A nanobody against a bacterial DUF86 domain-containing protein

The surface that this nanobody covers on its target, a bacterial DUF86 domain-containing protein, is made of helices and an adjoining loop. It offers hydrophobic side chains, charged and polar groups, and exposed backbone. All structures and binding outcomes described here are computational predictions, not experimental observations.

Target sequence: MIVLERLQRLETTVRELQRFAQTYSLADVRQNTHLEWALRYGFLEAIQMVIDISCQIVSRHNLGIPSTYAECIDLLHCAGYVDHHLANTLCGIVGLRNILVPEYVSVDLEQLYELLHRISDFQQFAEQIKNQG

Starting nanobody: EVQLVESGGGLVQPGGSLTLSCAASGFTISTNDMAWYRQAPGKKRELVAGVFLRWLFAYMDSVKGRFTISRDNAKNSVYLQMNSLRAEDTAVYYCAAGRTFPVPQDYWGQGTLVTVSS

The two are predicted to dock like this:
Amino acid sequence: MIVLERLQRLETTVRELQRFAQTYSLADVRQNTHLEWALRYGFLEAIQMVIDISCQIVSRHNLGIPSTYAECIDLLHCAGYVDHHLANTLCGIVGLRNILVPEYVSVDLEQLYELLHRISDFQQFAEQIKNQG
Amino acid sequence: EVQLVESGGGLVQPGGSLTLSCAASGFTISTNDMAWYRQAPGKKRELVAGVFLRWLFAYMDSVKGRFTISRDNAKNSVYLQMNSLRAEDTAVYYCAAGRTFPVPQDYWGQGTLVTVSS
Repeated sequence: MIVLERLQRLETTVRELQRFAQTYSLADVRQNTHLEWALRYGFLEAIQMVIDISCQIVSRHNLGIPSTYAECIDLLHCAGYVDHHLANTLCGIVGLRNILVPEYVSVDLEQLYELLHRISDFQQFAEQIKNQG
Repeated sequence: EVQLVESGGGLVQPGGSLTLSCAASGFTISTNDMAWYRQAPGKKRELVAGVFLRWLFAYMDSVKGRFTISRDNAKNSVYLQMNSLRAEDTAVYYCAAGRTFPVPQDYWGQGTLVTVSS
């Protein structure tokens, strides 16, 4: 099942980001471009999995016709897949693709590193989706 | 009704400065992602600067160090300070709000033209 495969990828990415946070400091990231790339890509991967899972569930279960990726998450909430608090948080976080995907956009390294505090939101999403039913 | 109204565009010589303003009504800017986009003739609309999650600032590479996005929550307004302007900065600049992807489409202003020319 495509959703289950994407949930597995999300959980793997969450574990790797948790390990990154435990292993490397902001100072390490400032001194090593490869660590910055890993951090940026790790978050892009996690965000993409949330979007893909959300929009696939909306489409497969005919929960509505979203006009944005954030609306996929709102529709999941309305259908009872995720709670209100998590839905609001993730709608904000998936918007970060607007600054992480374009090659011509820079985010301050300290702010990029601060995104590691959001790992638990991705973990809660995976858990709530798996528990639906 | 949500509205975003840009102002401050105009003609400026290379090396000059402009401040763009975006007045928001119908919602509170402090609880939304806010961004400036621009579209030059014959090009796709591109992100110039934005503030996300209330605290995360991002800039396109070519304007970092020259442009600064800022907010005045009391006036419910967002600004773009543009210094050391170059010919390639010529574009229509748009204020945008919301949390959409891949392009903010919740709310957009009408745009303000900035022309950098000798």

Residues are numbered sequentially along each chain, not by an antibody scheme. At the start, the binder's CDR2 lies against target Leu96, Ile99 and their neighbors, its framework meets the loop around target Tyr104, and Arg99 of its CDR3 forms a salt bridge with target Asp74. Each mutant is made from, and compared with, the best design so far.

The first mutant changes Tyr59 to His in CDR2 and is disfavored by the calculation. Tyr59 pairs its backbone with that of target Ser106. Histidine could in principle make the same hydrogen bond, but the mutant cannot be placed reliably on the target, so the cause remains open.

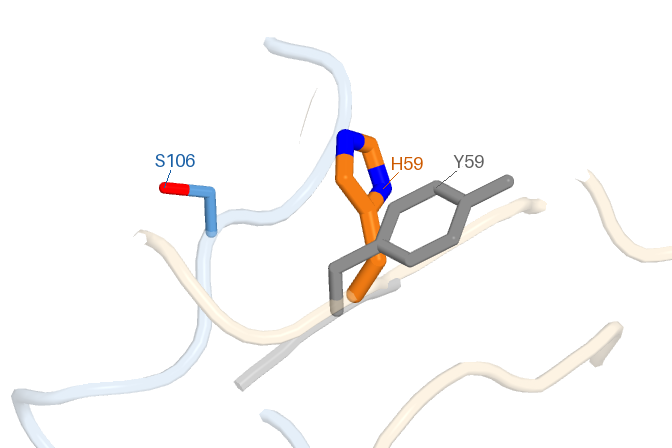
Tyr59 to His beside target Ser106, with the old side chain in gray, the new one in orange and the target in blue. In every panel, a dashed line is a polar contact in that particular model; the description keeps to bonds found in a majority of the models.

Changing Gly98 to Arg in CDR3 is predicted to improve binding greatly. Glycine has no steady contact, and arginine only grazes target Ala70, Cys91, Val94, Gly95 and Asn98. Nearby, however, binder Thr100 and Pro104 come to rest on target Gly92 and Ala70, and binder Val103 gains a backbone hydrogen bond to target Asp74, although binder Leu56 leaves target Gln111. Replacing a flexible glycine may help settle CDR3 against the helices. Arg98 is carried forward.

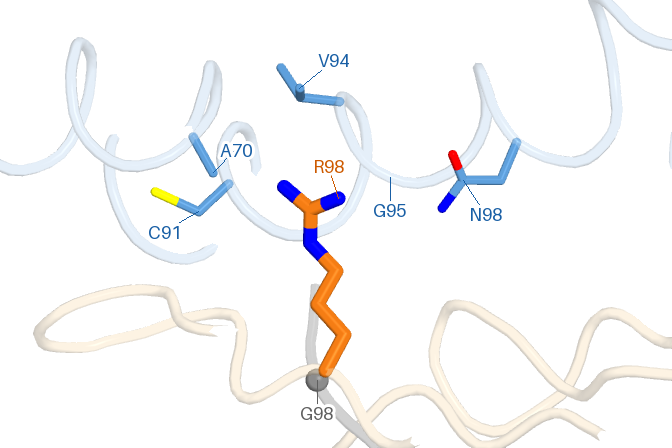
Gly98 to Arg, with target Ala70, Cys91, Val94, Gly95 and Asn98.

A mutant combining Tyr59 to Ala with Phe101 to Ala underperforms badly in silico. Beforehand, Tyr59 bonds to the backbone of target Ser106, while Phe101 in CDR3 lies against target Asp74, His84, Ala87, Asn88 and Cys91. Two aromatic rings go at once and no dependable complex emerges, so this mutant cannot show which matters.

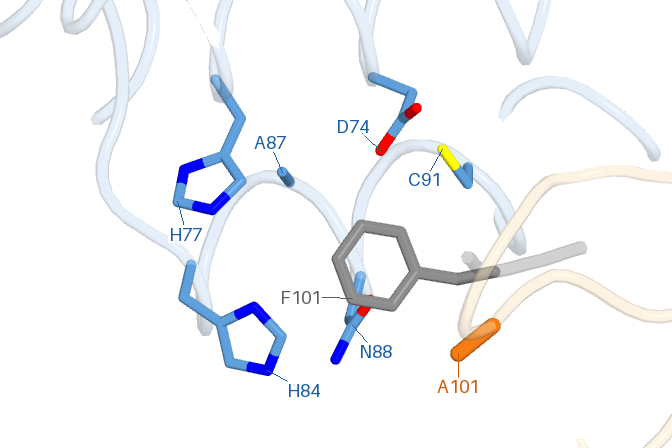
Phe101 to Ala, with target Asp74, His77, His84, Ala87, Asn88 and Cys91.

Phe52 to Tyr, in CDR2, is favored by the calculation. The ring keeps its hold on target Leu96 and Ile99 and now also reaches target Asn98. In CDR3, Arg98 settles on target Gly95 and Pro104 on target Cys91. A hydroxyl-tipped ring plausibly suits this border between hydrophobic and polar surface. Tyr52 joins Arg98 in the best design so far.

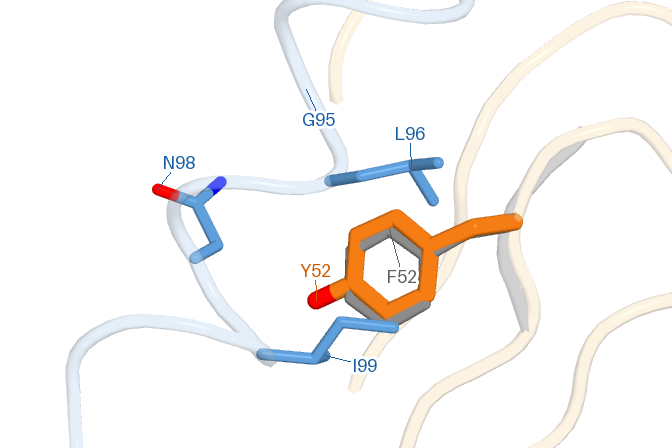
Phe52 to Tyr, with target Gly95, Leu96, Asn98 and Ile99.

Leu56 to Gly, also in CDR2, is predicted to be severely damaging. Leucine nestles against target Val107 and Leu115, and without it the model finds no convincing binding arrangement. Losing the side chain probably leaves a gap in the hydrophobic contact and may also loosen the loop.

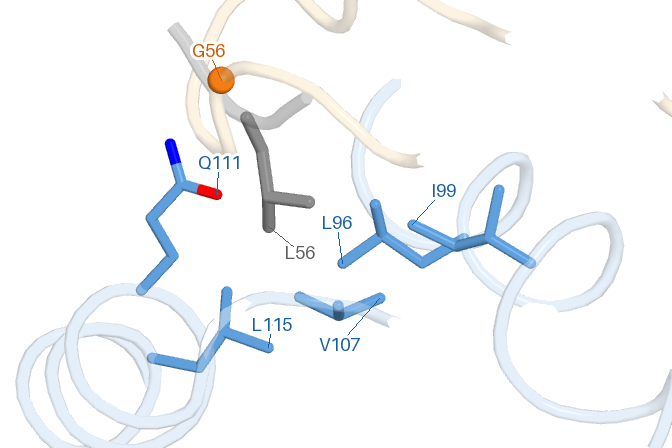
Leu56 to Gly, overlaid on the earlier design's pose, with target Leu96, Ile99, Val107, Gln111 and Leu115.

Together, Trp55 to Ile in CDR2 and Thr100 to Tyr in CDR3 are strongly disfavored by the calculation. Trp55 spreads over target Gln111, Glu114 and Leu115, with a backbone hydrogen bond to the glutamine, and Thr100 sits on target Gly92. The mutant's placement is uncertain. Loss of the broad indole, crowding by the tyrosine, or both could be responsible.

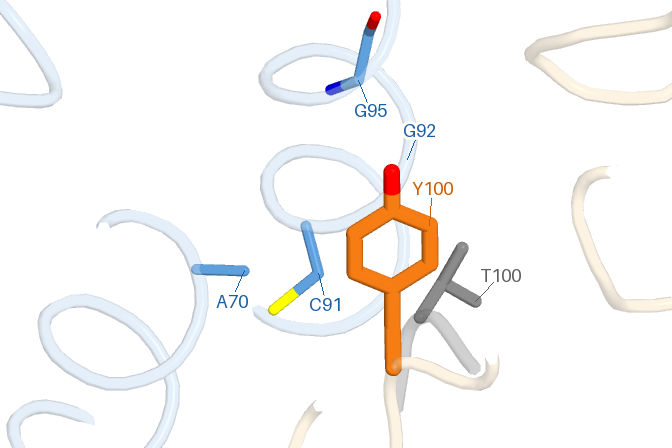
Thr100 to Tyr, with target Ala70, Cys91, Gly92 and Gly95.

Changing Tyr52 to Asn is predicted to impair binding sharply. Tyrosine covers target Leu96, Asn98 and Ile99, whereas the mutant has no well-defined position on the target. Since phenylalanine also fares far better here, the likely need is for a large ring over the hydrophobic pair, which a short amide cannot supply.

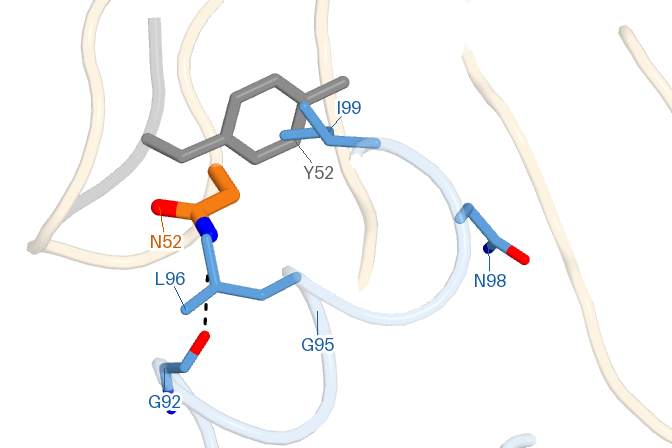
Tyr52 to Asn, with target Gly92, Gly95, Leu96, Asn98 and Ile99.

With Phe101 to Arg and Pro104 to Leu, both in CDR3, the nanobody underperforms in silico by a wide margin. Arginine trades the ring's packing for hydrogen bonds to target His84 and Asn88. Leucine keeps proline's contacts with target Ala70, Glu71 and Cys91 but not Asp74. Binder Tyr52 also parts from target Asn98, and binder Arg98 loses both target Gly95 and a hydrogen bond to the backbone of target Cys91. The new bonds apparently fail to offset this wider disturbance, which cannot be assigned to either change alone.

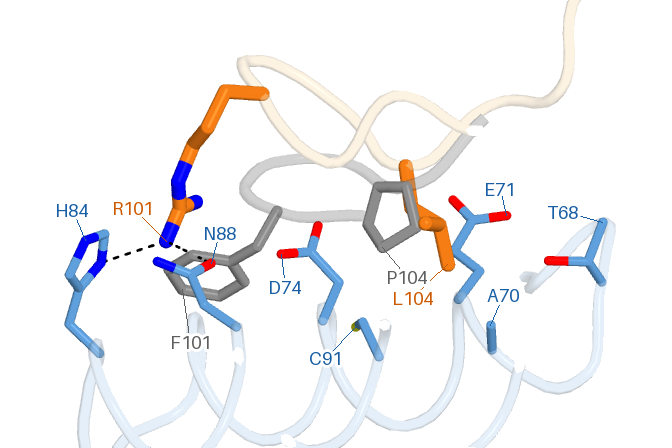
Phe101 to Arg and Pro104 to Leu, with the old binder overlaid on the new pose, near target Ala70, Glu71, Asp74, His84, Asn88 and Cys91.

Phe101 to Ser on its own is predicted to be tolerated, leaving binding about the same. Serine makes no lasting contact. Binder Thr100 shifts from target Gly92 to Cys91, binder Val103 loses its bond to target Asp74, and binder Pro104 leaves target Cys91. The contacts do not explain why this costs so little, but the ring appears dispensable, which casts suspicion on the partner changes in the earlier pairs. The best design so far retains Phe101.

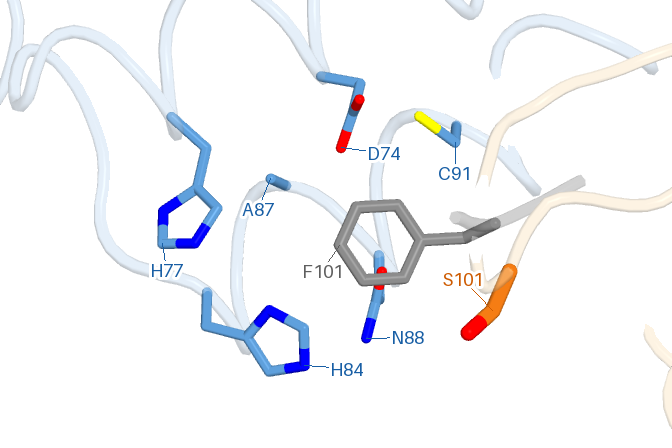
Phe101 to Ser, with target Asp74, His77, His84, Ala87, Asn88 and Cys91.

Leu56 to Gln is heavily disfavored by the calculation. No trustworthy complex shows what replaces leucine's contact with target Val107 and Leu115. Glutamine has comparable bulk but is polar, so this result and the glycine mutant together suggest that the site needs both volume and hydrophobicity.

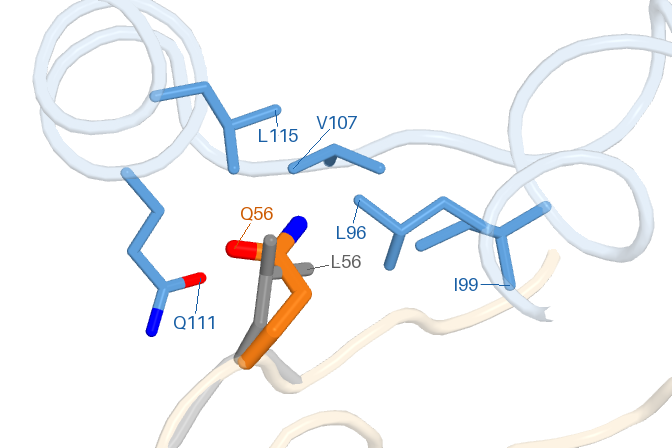
Leu56 to Gln, overlaid on the earlier design's pose, with target Leu96, Ile99, Val107, Gln111 and Leu115.

The paired CDR2 changes Phe57 to Leu and Ala58 to Tyr are predicted to be highly damaging. Phe57 makes a backbone hydrogen bond to target Gln111, and the methyl group of Ala58 touches target Ile99. Tyrosine may be too large for that space, but the mutant's geometry is unresolved and the two effects cannot be separated.

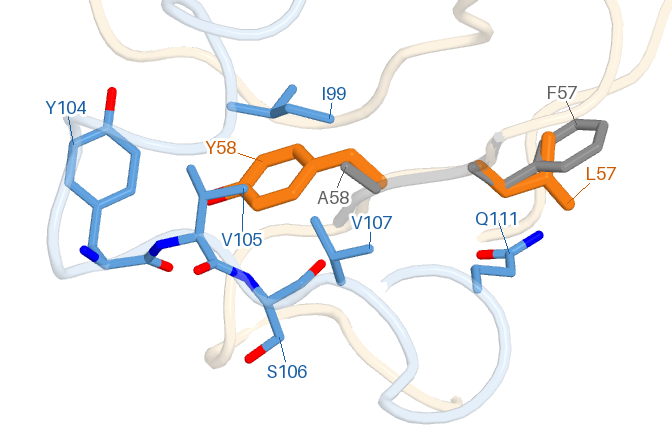
Phe57 to Leu and Ala58 to Tyr, overlaid on the earlier design's pose, with target Ile99, Tyr104 through Val107, and Gln111.

For Leu53 to Trp in CDR2, the prediction is greatly impaired binding. Leucine fits against target Gly92 and Leu96, while the tryptophan mutant cannot be positioned with confidence. Glycine lets a partner approach a helix closely, and a bulky indole may prevent that approach.

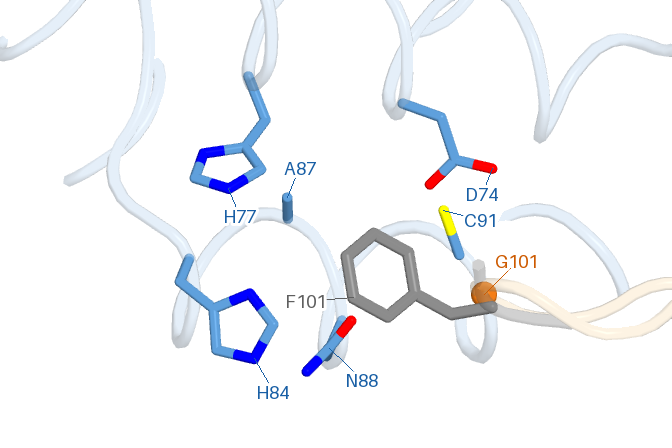
Phe101 to Gly, with target Asp74, His77, His84, Ala87, Asn88 and Cys91.

Ahead of that tryptophan mutant in the series, and made from the same design, comes Arg98 to Gly with Phe101 to Gly, which underperforms markedly in silico. Neither glycine holds the target, so arginine's contacts with target Cys91 and Gly95 vanish along with the ring's packing. Binder Tyr52, Thr100 and Val103 also lose target Asn98, Gly92 and Asp74, respectively. The single changes at these positions point to the missing arginine, though a second glycine may add unhelpful flexibility.

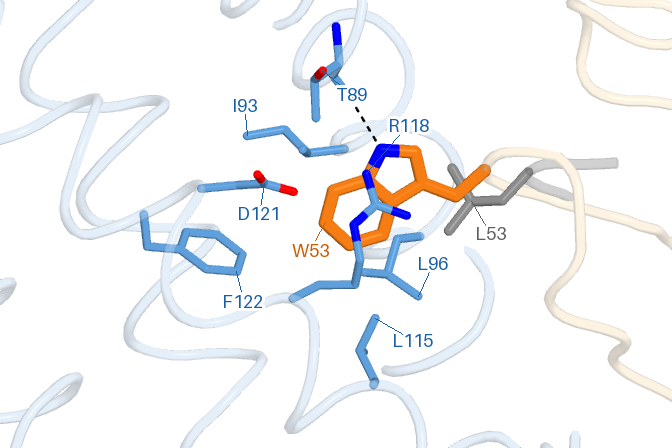
Leu53 to Trp, with target Thr89, Ile93, Leu96, Leu115, Arg118, Asp121 and Phe122.

Changing Val103 to Pro and Pro104 to Gly in CDR3 is predicted to be advantageous. In effect, the proline moves back one place. Where valine made a backbone hydrogen bond to target Asp74, Pro103 takes over the old proline's contacts with target Ala70, Glu71, Asp74 and Cys91. Gly104 merely brushes target Thr68 and Glu71, and binder Phe101 leaves target Asp74. The proline ring may sit better with a flexible neighbor, but the credit belongs to the pair, and both are carried forward.

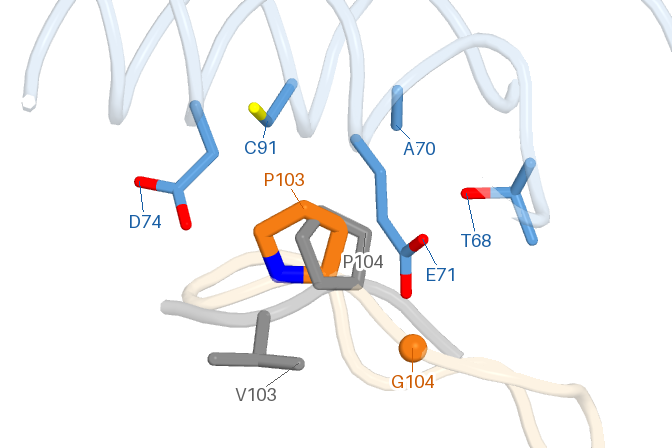
Val103 to Pro and Pro104 to Gly, with target Thr68, Ala70, Glu71, Asp74 and Cys91.

Asp33 to Gln, in CDR1, is disfavored by the calculation. Aspartate only skims target Gly92 and Gly95. The longer glutamine hydrogen-bonds to the backbone of target Gly92, and binder Leu53 gains target Ile93. However, binder Tyr52 loses target Asn98, and binder Arg98 loses target Cys91 and Gly95. The new bond seems to displace more useful contacts, and Asp33 stays.

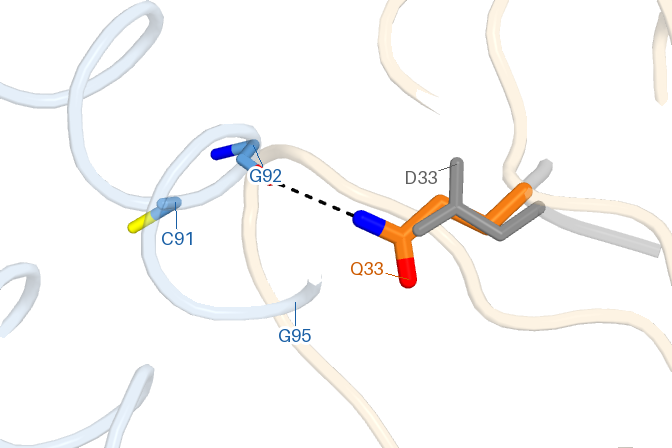
Asp33 to Gln, with target Cys91, Gly92 and Gly95.

The best design overall carries Phe52 to Tyr, Gly98 to Arg, Val103 to Pro and Pro104 to Gly. It far outperforms the start in silico, and its interface is modelled with confidence.

Final nanobody: EVQLVESGGGLVQPGGSLTLSCAASGFTISTNDMAWYRQAPGKKRELVAGVYLRWLFAYMDSVKGRFTISRDNAKNSVYLQMNSLRAEDTAVYYCAARRTFPPGQDYWGQGTLVTVSS

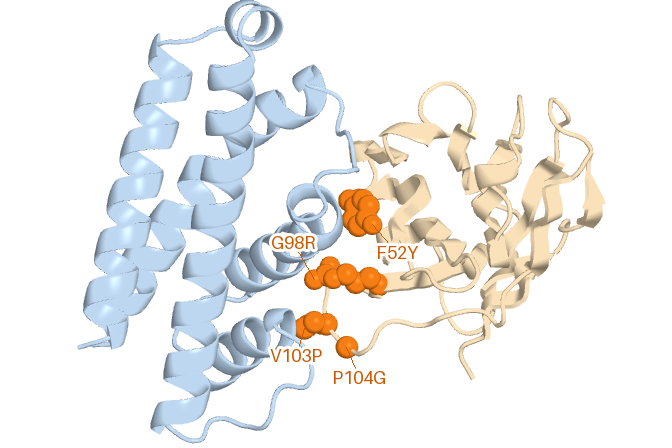
The final complex, with the target in pale blue, the binder in pale orange and side chains that differ from the start as orange spheres.

Against this target, the predictions favor a CDR2 that covers the hydrophobic surface of target Leu96, Ile99, Val107 and Leu115. That means an aromatic ring at binder position 52, preferably tyrosine, and leucines at 53 and 56. They also favor keeping binder Tyr59 beside the target loop and, on evidence from paired changes only, Trp55, Phe57, Ala58 and Thr100. In CDR3 they favor arginine at 98, against target Cys91 and Gly95, and proline followed by glycine at 103 and 104, while 101 accepts serine as readily as phenylalanine. They disfavor a small polar residue at 52, a bulky ring at 53, glycine or a polar side chain at 56, and new hydrogen bonds gained at the expense of the contacts made by binder Tyr52 and Arg98.